The target was flagellar protein FliT from an unclassified Mariprofundus.

Target sequence: MKTSPDAVQDQISGCLKALDGLNRCIRGRNWAKLGERDRALNSAMNQLQISVEKLPNLDDNLISQLQSLNLQFRRTQRKLSSLIRAAESDIASLEKGMRKVAMIREALDG

Starting nanobody, numbered sequentially along the chain: DVQLQESGGGLVQAGGSLRLSCAASGSISSLDSMGWWRQAPGKEREFVARIYPGNLIDLADSVKGRFTISIDSAENTLALQMNRLKPEDTAVYYCFADDDDDYWGQGTQVTVSS

Modelled complex:
């Protein structure tokens, strides 16, 4: 069980790599990988939080890095939420169009 | 829309140093991040370094301790200081930035001779 400042720095790097993976997945509309990448990011962030809570002292530089990381995490979560909402809107529009096609086919057959 | 232009590449002896620059059109303060990727002949493009707001920096393991990334907001430029260069660092280096979109530079060649 590692709870040193160096171990926390390594975990921050891991969080940044997970963050980049999810951001690229969001931008690329990679629906197949979104869940996996979101879970990887949340797991990395949770492990970091546990390690930080065990440190006896936090210097100002580490505090600043953690604050910036949290800001980046929130930005990515907002992008993910926005992507999901846009997809839900697209699905609703498609369903409306499908209903219109069904009505037209019935009218032509009748 | 952000446009990126790299400069500073060239030929350098192993153990030497180079400083790459990337000029950005428009404000860099609204970007999510900026960074550097590289591509050696016959290989896939690989991550080198990335900087986020608040001077939060991520470096590839292969360049830690040798490369430093920084932003000069007054000049609207991103820099990569490359020290103790190795032949394995030979590649085309691409400036990268993102917000809702990805932006890539044209690339600049770095060649490290043994």
């Amino acid at each position: 069980m590692k709870t040193s400042p160096d171990a926390v720095q390594d975990q921050i790097s891991g969080c940044l790599k997970a963050l980049d993976g999810l951001n690229r997945c969001i931008r690329g509309r990679n629906w197949a990988k979104l869940g996996e990448r979101d879970r990887a990011l949340n797991s990395a962030m949770n492990q970091l939080q546990i390690s930080v809570e065990k440190l006896p002292n936090l210097d100002d530089n580490l505090i600043s890095q953690l604050q910036s990381l949290n800001l980046q995490f929130r930005r990515t979560q907002r992008k993910l939420s926005s992507l999901i909402r846009a997809a839900e809107s697209d699905i609703a529009s498609l369903e409306k169009g499908m209903r219109k096609v069904a009505m037209i086919r019935e009218a032509l057959d009748g | 829309d952000v446009q990126l232009q790299e400069s500073g590449g060239g030929l350098v002896q192993a153990g030497g140093s180079l400083r790459l620059s990337c000029a950005a059109s428009g404000s860099i303060s609204s970007l999510d991040s900026m960074g550097w990727w590289r591509q050696a002949p016959g290989k896939e493009r690989e991550f080198v370094a990335r900087i986020y707001p608040g001077n939060l920096i991520d470096l590839a393991d292969s360049v830690k301790g040798r490369f430093t990334i920084s932003i000069d907001s007054a000049e609207n430029t991103l820099a990569l200081q490359m020290n103790r260069l190795k032949p394995e660092d030979t590649a085309v280096y691409y400036c990268f930035a993102d917000d809702d979109d990805d932006y890539w530079g044209q690339g600049t060649q770095v060649t490290v001779s043994s």

All structures and outcomes here were computed, with a prediction rather than an experiment deciding how each candidate fared.

The first candidate carried G54N in the nanobody's CDR2, where the glycine only grazed target S68. The model indicated that G54N weakened the interface. The complex could not be placed with confidence, so the reason was uncertain, but this spot may have needed glycine's small size or backbone freedom.

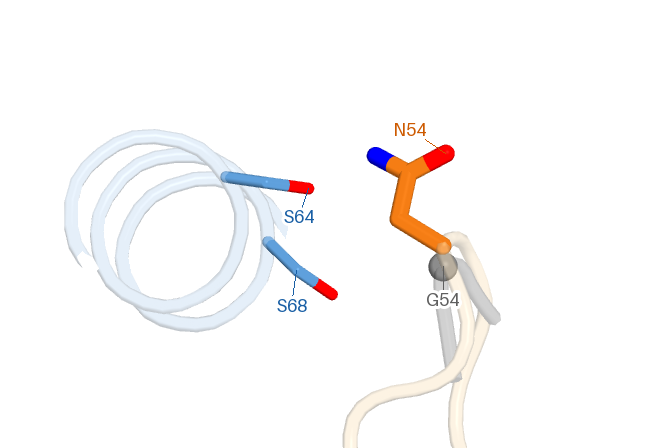
G54N near target S64 and S68, with the old side chain in gray, the new one in orange and target residues in blue. Each close-up shows one of several predicted models, with close polar atoms joined by dashes; only those that persist from model to model count as bonds in the text.

Binding was next evaluated for I57L, at a CDR2 isoleucine in faint contact with target L16. The replacement neither helped nor hurt predicted binding and was not kept. Leucine was similarly peripheral, as might be expected of an isomer, although binder D32 now rested against target R75.

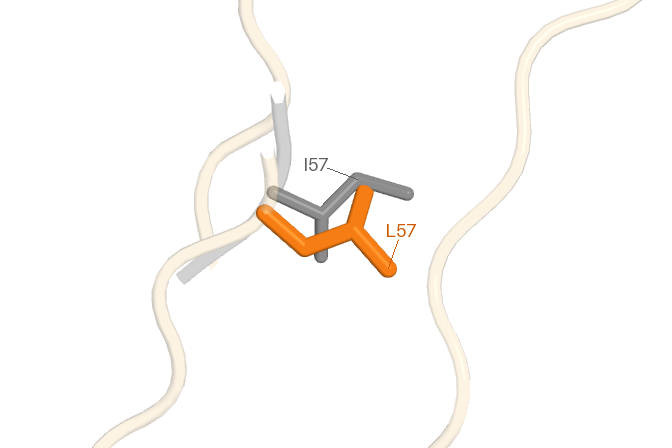
I57L, with no target residue close enough to be drawn.

Y52T+D58L+D101S changed CDR2 and CDR3 together. Binder Y52 had packed against target L16 and Q72, binder D58 had touched target L16 and formed a salt bridge with K17, and binder D101 had no consistent partner. Benchmarked against the parent sequence, this candidate ranked lower for predicted binding. No reliable pose emerged. Losing an aromatic ring or a charge pair could have mattered, but the effects could not be separated.

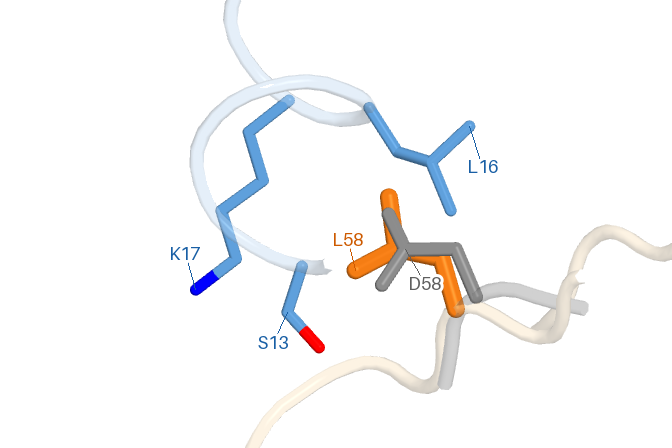
D58L with target S13, L16 and K17.

Y52F removed only the hydroxyl from the tyrosine lying against target L16 and Q72. The model left the interface about as strong as before, and tyrosine stayed. Phenylalanine preserved the packing, suggesting that the ring did the useful work. Elsewhere, binder P53 lost its backbone hydrogen bond to target S68, and binder R50 came near the like-charged target R24.

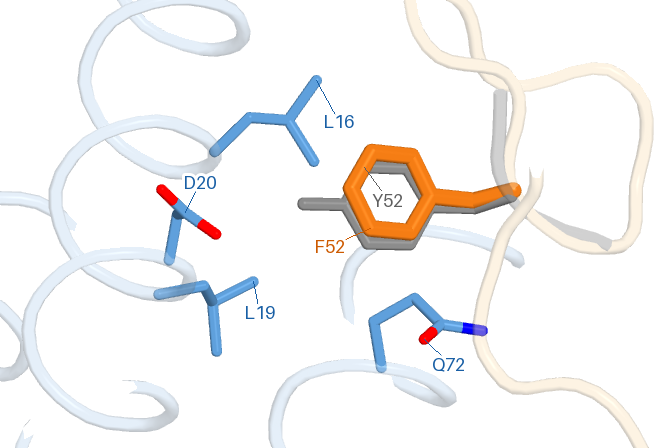
Y52F with target L16, L19, D20 and Q72.

Y52N exchanged that same ring, with its contacts to target L16 and Q72, for a small amide. When evaluated, it hurt predicted binding, and the docking became uncertain. Taken with the phenylalanine result, this implied a need for a broad, largely nonpolar surface at position 52.

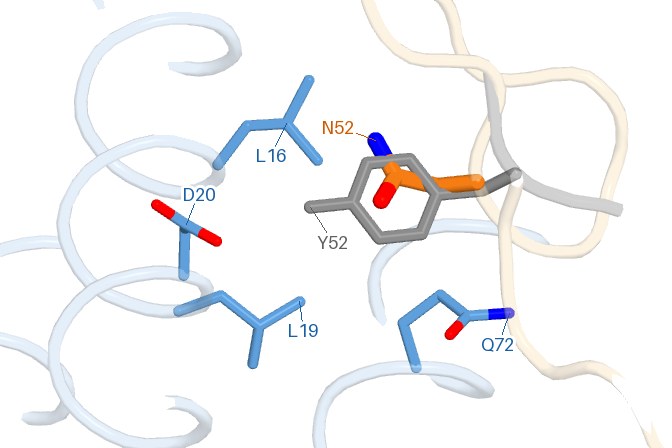
Y52N laid onto the earlier design's pose, with target L16, L19, D20 and Q72.

D58S shortened and neutralized the CDR2 residue that touched target L16 and paired with K17. Against the parent sequence, it ranked about equally for predicted binding and was set aside. Serine still met target L16, while binder D61 took up a salt bridge with target K17. That substitute partner may have made the original charge dispensable.

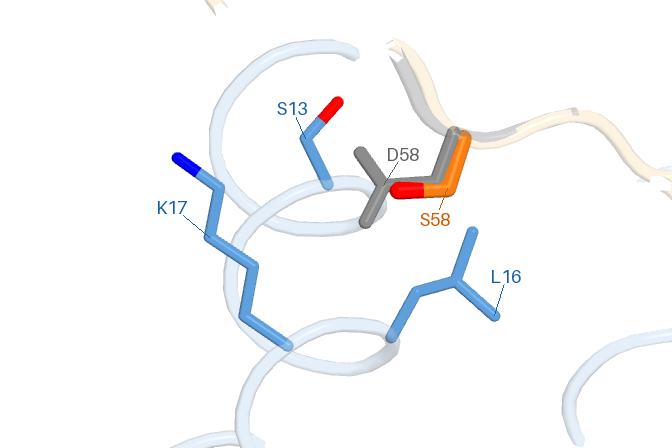
D58S with target S13, L16 and K17.

D102G removed a CDR3 side chain that both leaned on target R27 and formed a salt bridge with it. According to the model, the interface held up about equally well, and the parent sequence was retained. Glycine made no lasting contact, so the salt bridge had apparently contributed little. Exposed charge pairs often barely repay the cost of shedding water.

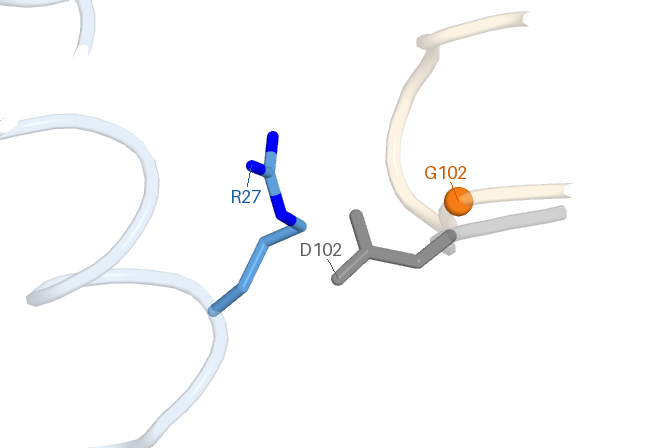
D102G with target R27.

D102I put a branched hydrocarbon in place of the same partner of target R27. This replacement helped predicted binding and became the parent sequence. Isoleucine packed against the arginine, and binder D32 settled against target R75. Since simply removing the aspartate had been neutral, the gain plausibly came from added nonpolar contact, which arginine's long aliphatic stem can supply.

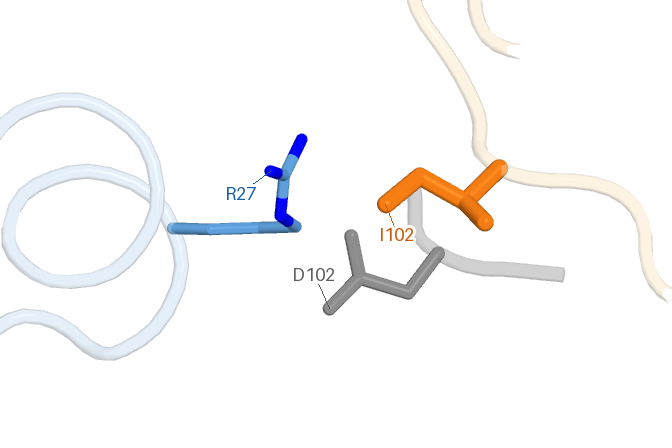
D102I with target R27.

In CDR1, D32N neutralized an aspartate that at this stage packed on target R75 and formed a salt bridge with it. The candidate ranked above the parent sequence for predicted binding and was carried forward. Asparagine kept the packing without the salt bridge, while binder I102 slipped away from target R27. These contacts did not explain the gain, though a neutral amide may have been cheaper to bury.

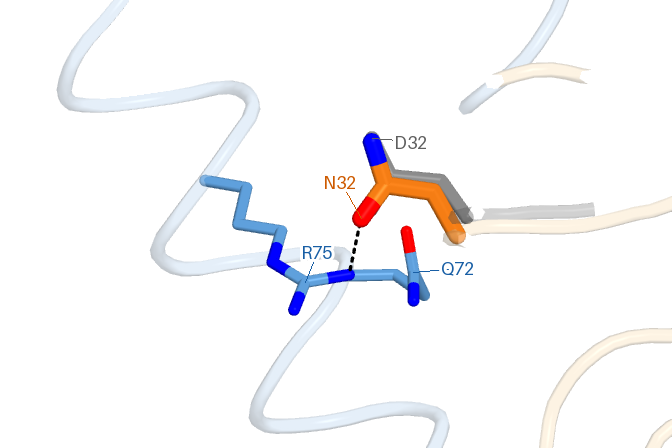
D32N with target Q72 and R75.

R50I replaced the CDR2 arginine that formed a salt bridge with target D20. The model showed a severely weakened interface, with no dependable pose. Isoleucine had neither the reach nor the charge to engage the aspartate, so this charge pair, unlike those removed singly before, probably anchored the complex.

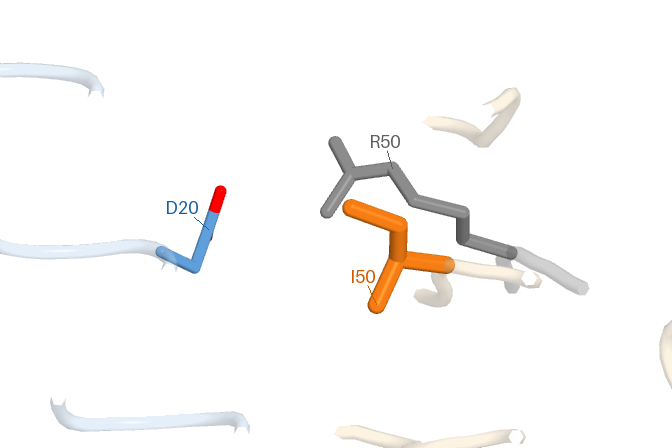
R50I with target D20.

Binding was then evaluated for N55H, at a CDR2 residue joined to target Q65 by a backbone hydrogen bond. The replacement hurt predicted binding. Histidine only brushed target N61 and Q65, and the hydrogen bond was gone. Its bulkier ring may have nudged the loop out of position.

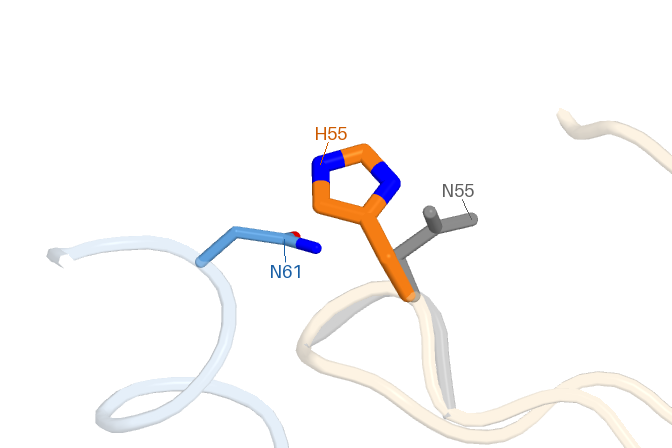
N55H with target N61.

Y52L+D58R altered the binder's ring against target L16 and Q72, along with its aspartate beside target L16 and K17. Compared with the parent sequence, the candidate ranked far lower for predicted binding. Its placement was unreliable. Loss of the ring was a reasonable suspect, given Y52N, but the charge reversal could also have contributed.

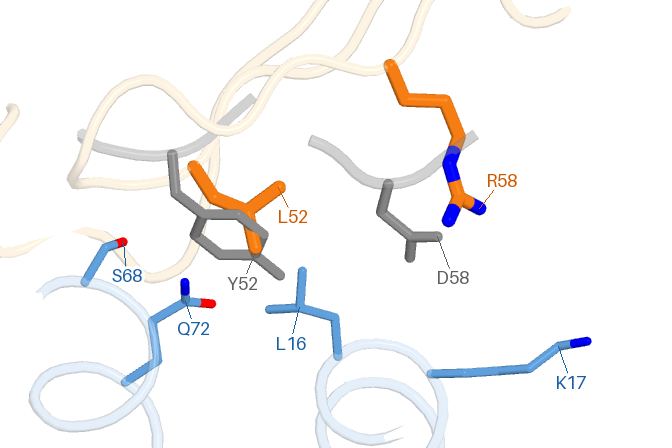
Y52L+D58R with target L16, K17, S68 and Q72.

I57W+D58R combined the same reversal of the aspartate facing target L16 and K17 with a larger residue where isoleucine had skimmed target L16. The model indicated a stronger interface, and this became the parent sequence. Binder R58 packed on target L16 and K17 and reached D20 for a salt bridge, whereas binder W57 only lightly touched target L16 and Q65. Binder N55 gained a hydrogen bond to target N61, and binder L59 lost a backbone hydrogen bond to target K17. Neither replacement could be credited alone. Still, arginine was evidently acceptable here, which pointed further toward Y52L as the previous candidate's problem.

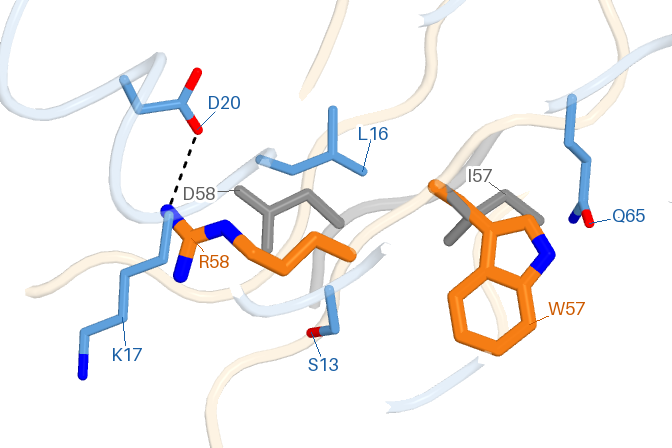
I57W+D58R with target S13, L16, K17, D20 and Q65.

Y52F was evaluated again, now that the tyrosine hydrogen-bonded to target D20 besides packing on L16 and Q72. It made no appreciable difference to predicted binding and was not adopted. The hydrogen bond disappeared, the ring contacts survived, and binder R58 gained contact with target S13. Once more the ring seemed to matter more than the hydroxyl.

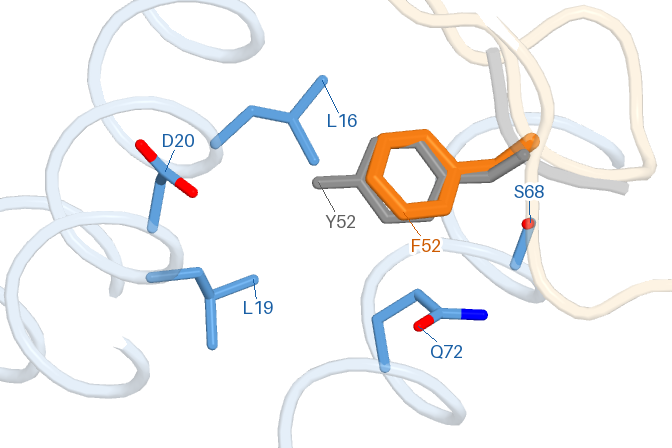
Y52F with target L16, L19, D20, S68 and Q72.

N55Q lengthened the asparagine that hydrogen-bonded to target N61 and, through a backbone interaction, to Q65. Benchmarked against the parent sequence, it ranked lower for predicted binding. Glutamine kept the bond to target Q65 but lost N61, and new hydrogen bonds from binder N32 to target Q72 and R75 did not compensate. The extra methylene probably misplaced the amide.

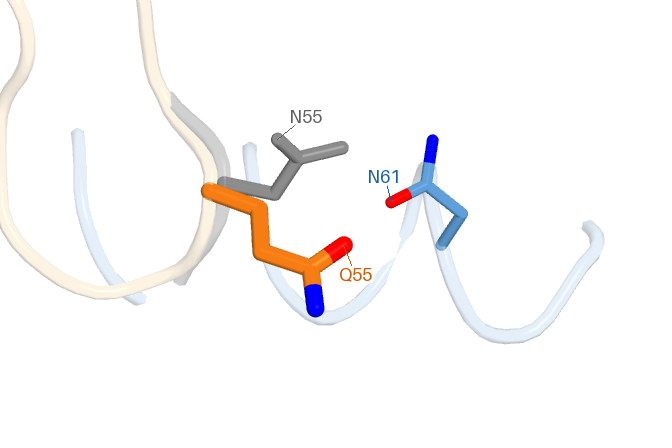
N55Q with target N61.

R58D+D98E+I102E made three positions acidic or changed their reach. Binder R58 had contacted target L16, K17 and D20, binder D98 in CDR3 had paired with target R75, and binder I102 was again touching target R27. The model found a stronger interface, and all three replacements were carried forward. Binder D58 regained its salt bridge with target K17, packed on S13 and L16, and hydrogen-bonded to S13. Binder E102 paired with target R27, binder E98 had no stable contact, and binder N32 gained a hydrogen bond to target Q72. Better charge matching was a plausible reason, although no single replacement was isolated.

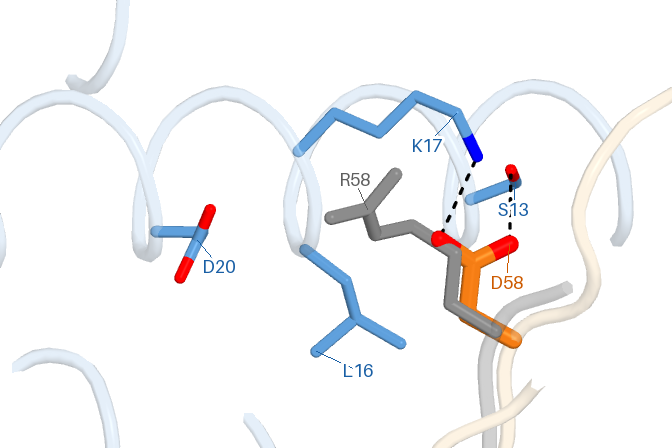
R58D with target S13, L16, K17 and D20.

N55R placed a long cation where asparagine had bonded to target N61 and Q65. On evaluation, it hurt predicted binding. The backbone hydrogen bond to target Q65 remained and binder E102 added packing against target R27, but the bond to target N61 was lost. As with histidine and glutamine, a larger residue seemed to fit this site poorly.

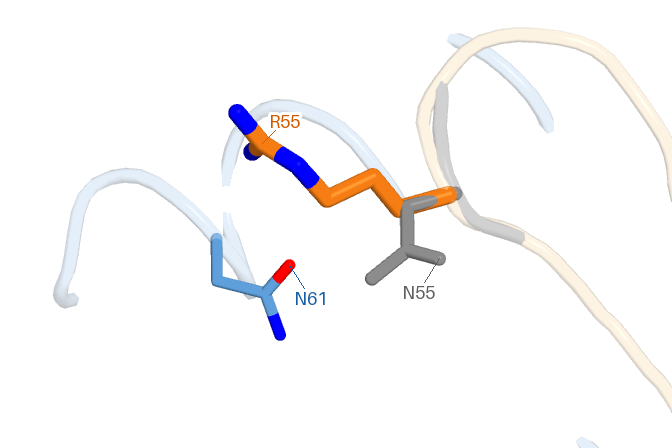
N55R with target N61.

The best design was therefore the candidate that introduced R58D+D98E+I102E. It differed from the start by D32N+I57W+D98E+D102E, ranked far higher for predicted binding and had a confidently modelled interface.

Final sequence: DVQLQESGGGLVQAGGSLRLSCAASGSISSLNSMGWWRQAPGKEREFVARIYPGNLWDLADSVKGRFTISIDSAENTLALQMNRLKPEDTAVYYCFAEDDDEYWGQGTQVTVSS

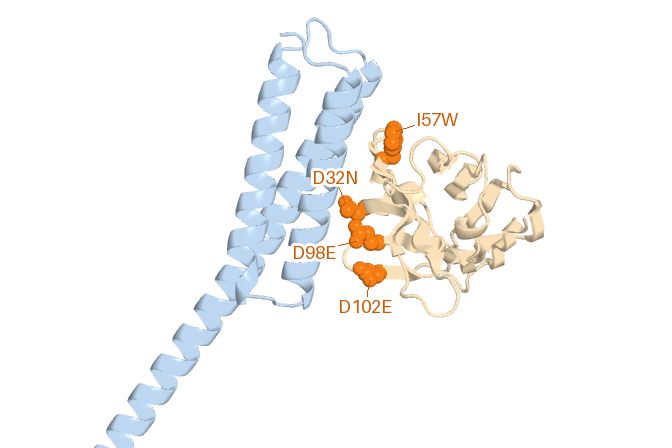
The final complex, with the target in pale blue, the binder in pale orange and side chains that differ from the start as orange spheres.

The predictions favored an interface carried mainly by CDR2 against the target's helices. They preferred arginine at binder position 50 for target D20, and an aromatic ring, tyrosine or phenylalanine, at 52 against target L16 and Q72. Glycine suited 54, where it made a backbone hydrogen bond to target S64, and the short amide of asparagine suited 55, beside target N61 and Q65. Binder P53 bonded through the backbone to target S68, L56 packed on target L16, Q65, S68 and L69, and framework K64 paired with target D10, though these three binder positions were never varied.

Other positions allowed more choice. Neutral asparagine was favored over aspartate at binder position 32, near target Q72 and R75. The best design held tryptophan at 57, glutamate at 98, aspartate at 58 for target S13 and K17, and glutamate at 102 for target R27, but these arrived in combinations. Serine and arginine were also accommodated at 58, and isoleucine outperformed aspartate at 102. The predictions argued against making position 50 hydrophobic, removing the ring at 52, enlarging 54 or 55, and assuming that every salt bridge was worth keeping.